The target is a bacterial protein containing an AraC/XylS-type helix-turn-helix domain. Its binding site spans several helices and adjoining loops, combining a hydrophobic patch, exposed backbone groups and a pair of arginines.

Target sequence: MLLSKSGDTLFNLADQEGRYGRIAAVLQEIHTNYSSTLNVADLANAANMSVSSFHTAFRNVTLESPIQYIKKVRLNKGRELICFQGKRVNEAADMVGYSSAAQFSREFKRQFNLAPKDAAHQAA

Starting nanobody (VHH) sequence: QVQLVESGGGLVQAGGSLRLSCAASRSSVRLYLMGWYRQAPGKQRELVADIYDDGSTFYADSVKGRFTIARDNAKNTAYLQMNSLKPEDTAVYYCNAEDEDRINEQLWGQGTQVTVSS

Computed backbone of the complex, before any changes:
């Protein structure tokens, strides 16, 4: 059932659905490859969007910027490695794609309100 | 292509002050994180302070209360105000930044010498 009174409205709805689907595919890519070096230009290209359009669409879907979202995914996986797999903090940071364990620890504490070493002790 | 340019280092007496600046060479880049590390002779490079694009800050314990970091996002410039300097603060200070769109790619400046005489 088409609600459009013009082709422009129908094209706009189809374009929106295509953009949502392409963002969903990017989210799946992030969750699969979160530890890789990720470049927003490459993600935007994979979604067939300009970087500017990609930032807008991504925030509309996730309510976060791409870097904020990717950092949260990495930190959640880092916590899992530390708390449930017994990895050392430096090892977990490297495994989830941080080049600096110090930065990992600060962002971890900001996200979870708990330092990584303290999270390891609570799980022990 | 984007370079970080530090300025403001030099020689200062203990108890004195210096202000470091770090500017990106091109204004179109969006920097998620800016900050300073320092490296004294024979020691590992250590974080001094950093500031995220939302204004959140971090300071090493050794500089809390003496150093203040700030940034001007329109100019892609960060500032480190260093007060009550001690000989132990003597080091090469390196500006560091993370590009919002190039995750895990760190930008580094050339470094600026800070020397604090007793």

All structures and binding outcomes are computational predictions, with no experiments behind them. Residues are numbered sequentially along each chain, without an antibody numbering scheme.

At the start, binder CDR3 hydrogen-bonds to the backbone of target Leu38 and Val40 and, together with CDR1, covers target Ile67. CDR2 faces target Arg106 and Arg110. Each variant is compared with the parent sequence, meaning the best design up to that point.

With serine in place of Tyr52 in CDR2, the predicted interface is likely worse than that of the parent sequence. Tyrosine hydrogen-bonds to target Glu107 and rests against both that residue and target Arg110. Serine makes no lasting contact, probably because it is too short to reach this helix, and Tyr52 stays.

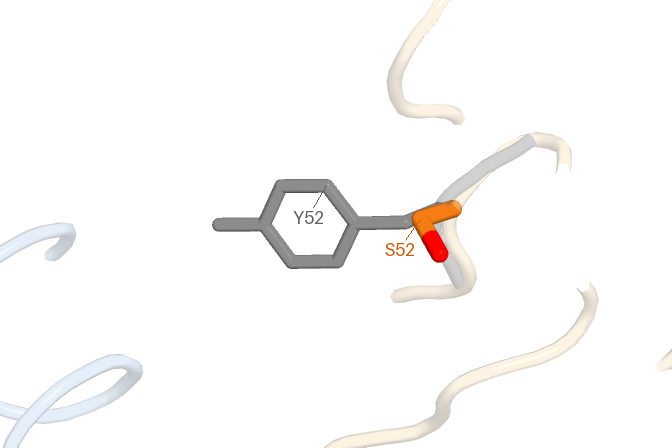
Serine (orange) in place of Tyr52 (gray, from the old binder overlaid on the new pose), with no target residue, blue in other close-ups, near enough to draw. Here and below, any dashes link polar atoms that lie close in one sampled model; the text counts only contacts that most of the models share.

Following the introduction of aspartate in place of Arg102 in CDR3, the modelled complex shows impaired binding. Arginine only grazes target Leu38 and Asn39, whereas aspartate hydrogen-bonds to Asn39, as does the backbone of binder Asp101. These added bonds do not explain the decline, and Arg102 is retained.

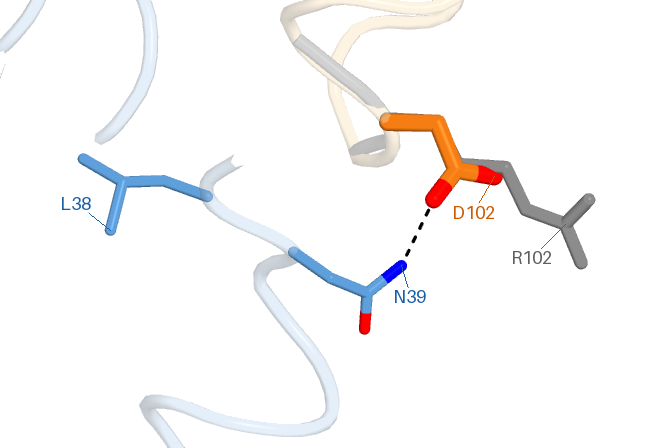
Aspartate in place of Arg102, beside target Leu38 and Asn39.

If aspartate is introduced in place of Ser56 in CDR2, binding is predicted to improve. Serine scarcely reaches target Arg110, while aspartate lies against it and forms salt bridges with both target arginines, Arg106 and Arg110. Charge complementarity is the likely reason for the gain, which comes with nearby shifts such as binder Tyr52 packing on target Arg106 instead of Glu107. Asp56 joins the parent sequence.

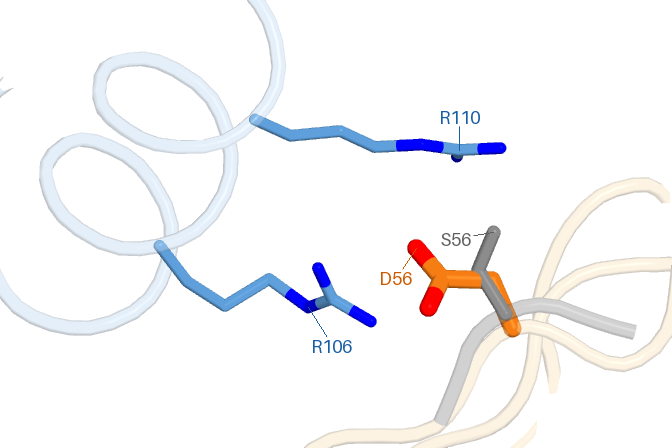
Aspartate in place of Ser56, with target Arg106 and Arg110.

With asparagine in place of Phe58 in CDR2, the computed interface is likely on a par with that of the parent sequence. Both side chains lean on target Arg106, suggesting that this contact does not require an aromatic ring. Contacts elsewhere are both gained and lost, and Phe58 is kept.

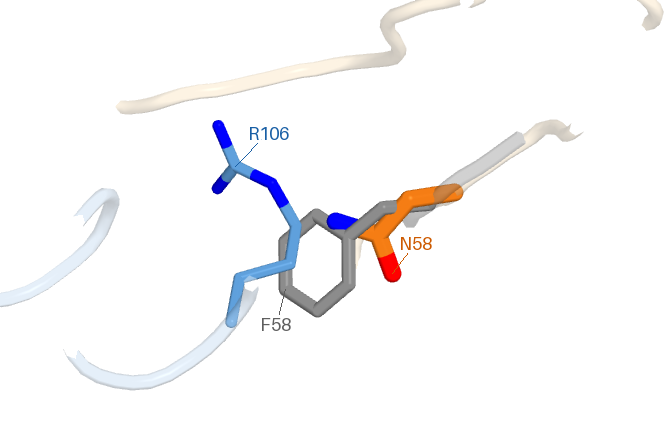
Asparagine in place of Phe58, next to target Arg106.

Following a mutation that puts tyrosine in place of Asp99 in CDR3, the complex shows weaker predicted binding. Either residue only brushes target Ile67, so the ring adds no appreciable packing. Indirect effects may contribute: binder Tyr52 trades packing on target Arg110 for Glu107, and CDR3 loses packing on target Pro66 and Ser36. Asp99 remains.

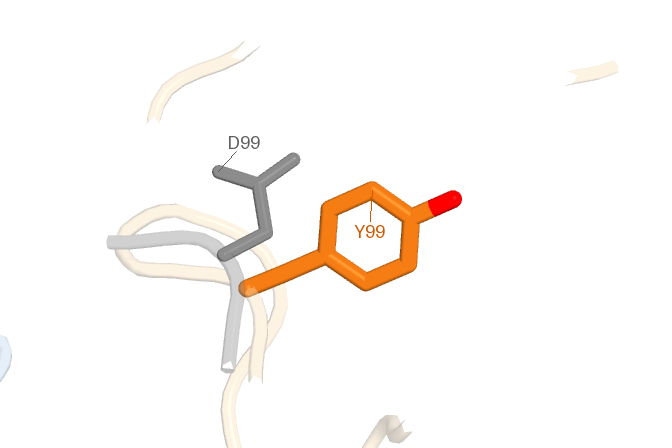
Tyrosine in place of Asp99, with no target residue close enough to show.

If alanine is introduced in place of Asp101 in CDR3, the expected result is impaired binding. The backbone hydrogen bond with target Val40 survives, but packing on Val40 and the hydrogen bond to target His55 disappear. Binder Asp56 also loses its salt bridge to target Arg106, and binder Ile103 its packing on target Leu38 and Pro66. Which losses matter is unclear from this variant, which is set aside.

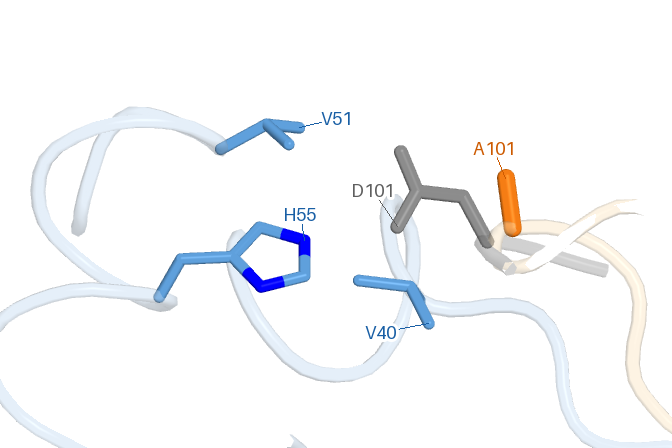
Alanine in place of Asp101, near target Val40, Val51 and His55.

With serine in place of Thr57 in CDR2, the modelled interface is likely equal to that of the parent sequence. Both residues sit at the fringe of target Arg106, so the methyl group of threonine appears to contribute little. The mutation is not carried forward.

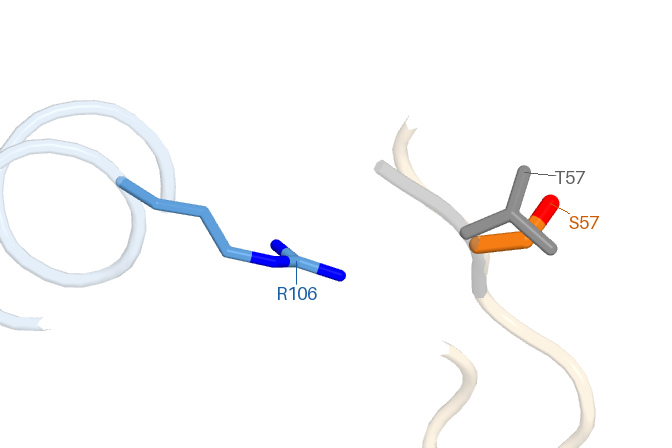
Serine in place of Thr57, alongside target Arg106.

Following the introduction of glycine in place of Asn104 in CDR3, the modelled complex shows improved binding. Asparagine hydrogen-bonds to the backbone of target Ser36 and packs against Ser36 and Arg74, whereas glycine only skims target Thr37, Arg74, Gly97 and Ser99. Elsewhere, binder framework residue Tyr37 gains a hydrogen bond to target Ser100, and binder Leu33 and Tyr52 gain packing, although binder Ile103 loses some. Removing the side chain, or freeing the backbone, may let the nanobody settle more favorably. Gly104 is adopted.

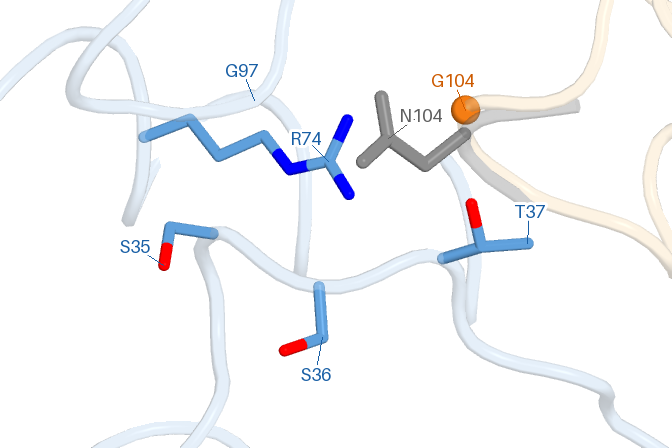
Glycine in place of Asn104, among target Ser35, Ser36, Thr37, Arg74 and Gly97.

If tyrosine is introduced in place of Leu33 in CDR1, the prediction is stronger binding. Both residues pack against target Gln103, but the broad ring may fit this surface better. Binder Tyr37 now hydrogen-bonds to target Gln103 instead of Ser100, and binder Tyr32 and Ile103 add packing on target Gln68 and Pro66, respectively. Although binder Tyr52 loses its contacts with target Glu107, Tyr33 enters the parent sequence.

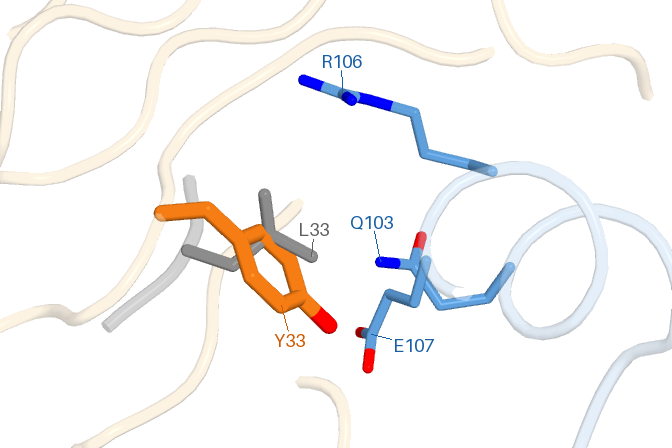
Tyrosine in place of Leu33, with target Gln103, Arg106 and Glu107.

With lysine in place of Tyr33, the predicted interface is likely far worse than that of the parent sequence. Lysine still packs against target Gln103, so that contact alone cannot explain the drop. Binder Tyr37 loses its hydrogen bond to Gln103, and binder Tyr32 and Tyr52 lose packing on target Gln68 and Arg106, though other contacts form. A positive charge near target Arg106 is plausibly less welcome than neutral leucine or tyrosine. Tyr33 stays.

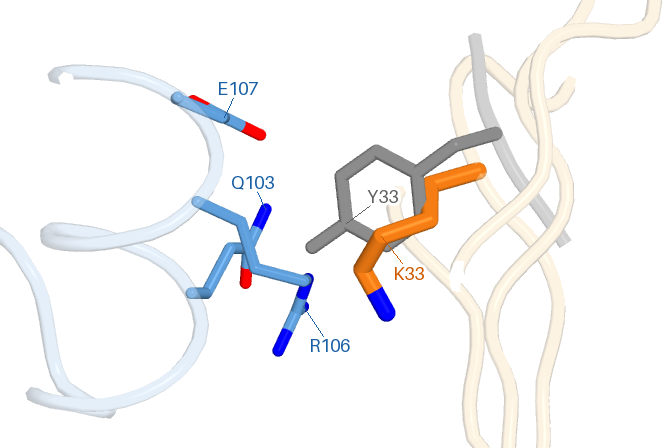
Lysine in place of Tyr33, facing target Gln103, Arg106 and Glu107.

Following a mutation that puts lysine in place of Arg30 in CDR1, the complex shows essentially unchanged predicted binding. Arginine hydrogen-bonds to target His55, while lysine finds no stable partner. That bond may be dispensable, or offset by the one regained between binder Tyr52 and target Glu107. Arg30 is kept.

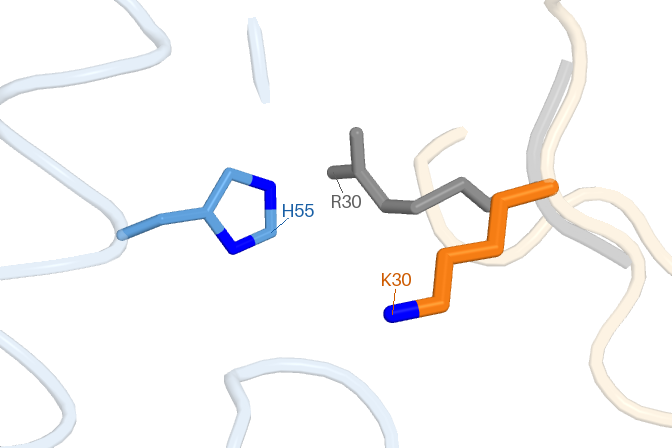
Lysine in place of Arg30, near target His55.

If asparagine is introduced in place of Asp101, no real change in binding is expected. Asparagine preserves the backbone hydrogen bond and packing with target Val40, as well as the hydrogen bond to target His55. A negative charge therefore seems unnecessary here, and the parent sequence stands.

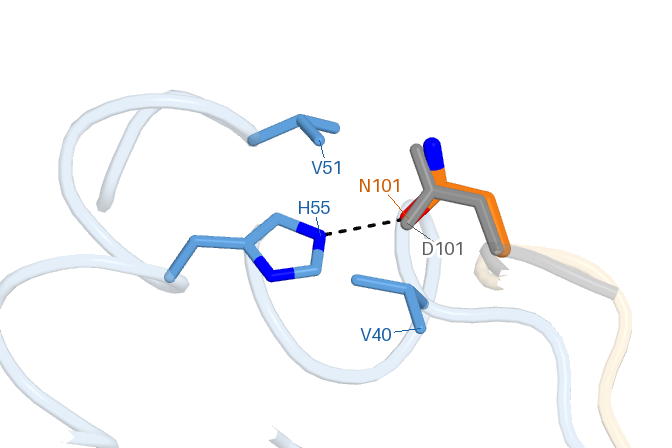
Asparagine in place of Asp101, beside target Val40, Val51 and His55.

With serine in place of Asp101, the computed interface is likely about as good as that of the parent sequence. Like alanine, serine keeps only the backbone bond to target Val40, so the lost side-chain contacts cannot by themselves explain the alanine result. A polar residue may suit this position better, although alanine is tested in an earlier parent sequence. Asp101 is retained.

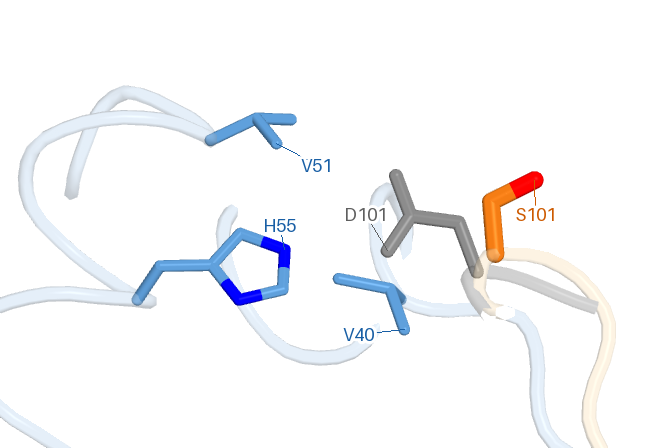
Serine in place of Asp101, with target Val40, Val51 and His55.

Following the introduction of asparagine in place of Tyr32 in CDR1, the modelled complex shows weaker binding. Tyrosine spreads across target Ile67, Gln68 and Lys71, whereas asparagine reaches only Ile67. Binder Gln106 also loses its contacts with target Gln103. The reduced coverage probably outweighs the hydrogen bonds gained elsewhere, and Tyr32 remains.

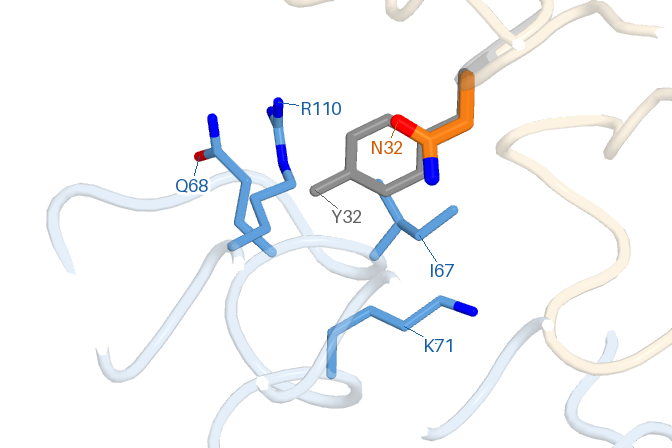
Asparagine in place of Tyr32, shown with target Ile67, Gln68, Lys71 and Arg110.

If methionine is introduced in place of Ile103 in CDR3, binding is predicted to suffer. Both residues form a backbone hydrogen bond with target Leu38 and pack against target Pro66, Ile67 and Ile70. Methionine extends this packing to target Leu38 and Val40, so the local contacts do not account for the result. Branched isoleucine may fit the hydrophobic patch at a lower cost than a long, flexible chain, and it is kept.

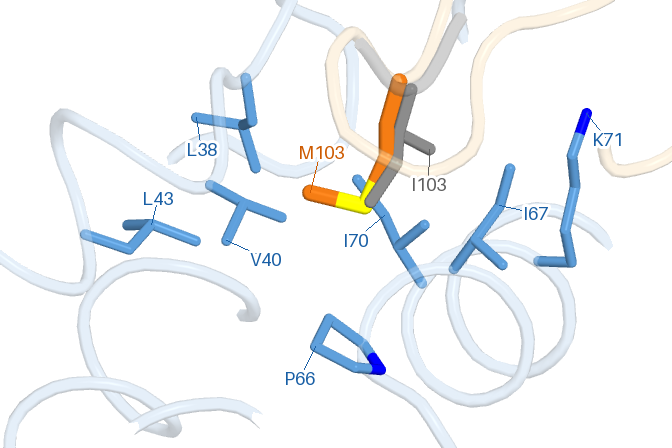
Methionine in place of Ile103, among target Leu38, Val40, Pro66, Ile67 and Ile70.

With glutamate in place of Thr57, the predicted interface is likely equivalent to that of the parent sequence. Glutamate, like threonine and serine, makes only glancing contact with target Arg106 and forms no salt bridge. An acidic group apparently needs suitable placement to benefit from the arginines. Thr57 stays.

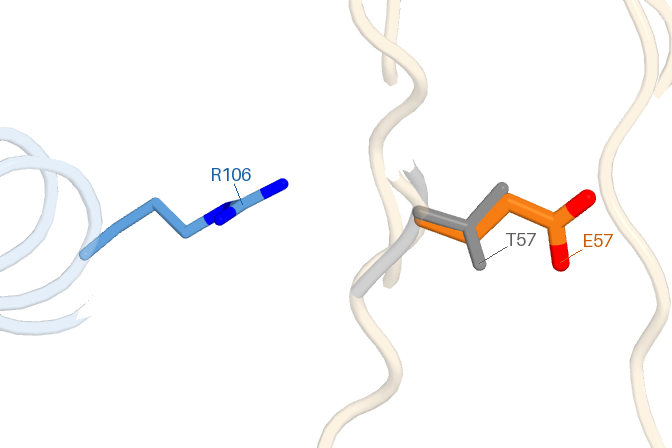
Glutamate in place of Thr57, next to target Arg106.

Following a mutation that puts asparagine in place of Glu105 in CDR3, the modelled complex shows about the same binding. Each residue makes only marginal contact with target Thr37, consistent with a peripheral position where charge matters little. The mutation is not adopted.

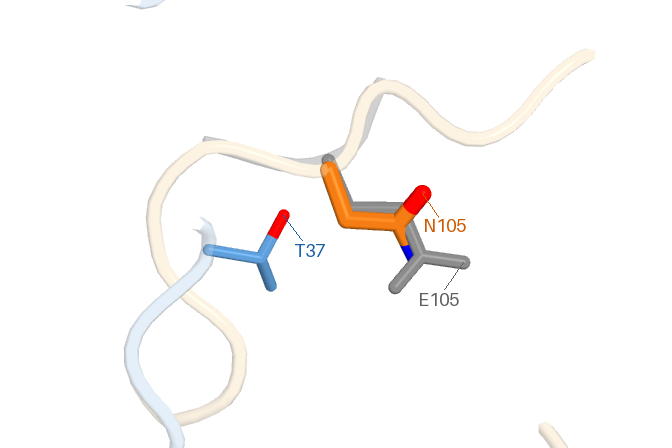
Asparagine in place of Glu105, beside target Thr37.

The best design overall carries aspartate in place of Ser56, glycine in place of Asn104 and tyrosine in place of Leu33. Its interface is modelled with confidence, and its predicted binding is far better than that of the starting nanobody.

Final sequence: QVQLVESGGGLVQAGGSLRLSCAASRSSVRLYYMGWYRQAPGKQRELVADIYDDGDTFYADSVKGRFTIARDNAKNTAYLQMNSLKPEDTAVYYCNAEDEDRIGEQLWGQGTQVTVSS

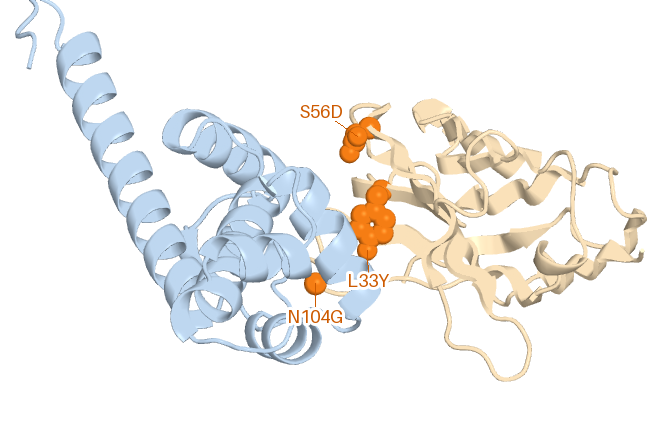
The whole final complex, with the target in pale blue, the binder in pale orange and the side chains that differ from the start as orange spheres.

The predictions favor a binder that meets target Arg106 and Arg110 with well-placed carboxylates, supplied by binder Asp50, Asp54 and Asp56, and with a large side chain such as Tyr52 beside them. At the hydrophobic patch around target Ile67, they favor isoleucine over methionine at binder position 103 and tyrosine over asparagine at position 32, while the CDR3 backbone bonds to target Leu38 and Val40. Tyrosine is the preferred residue tried at binder position 33, opposite target Gln103, and glycine is preferred to asparagine at position 104. Binder position 101 accepts small polar residues, and positions 30, 57, 58 and 105 tolerate the mutations examined.

The predictions argue most strongly against lysine at binder position 33. They also disfavor shrinking binder Tyr32 or Tyr52, and placing tyrosine at 99, alanine at 101 or aspartate at 102. Extra contacts alone do not ensure better predicted binding at this site, which appears to reward matched charge and side chains that fit the available space.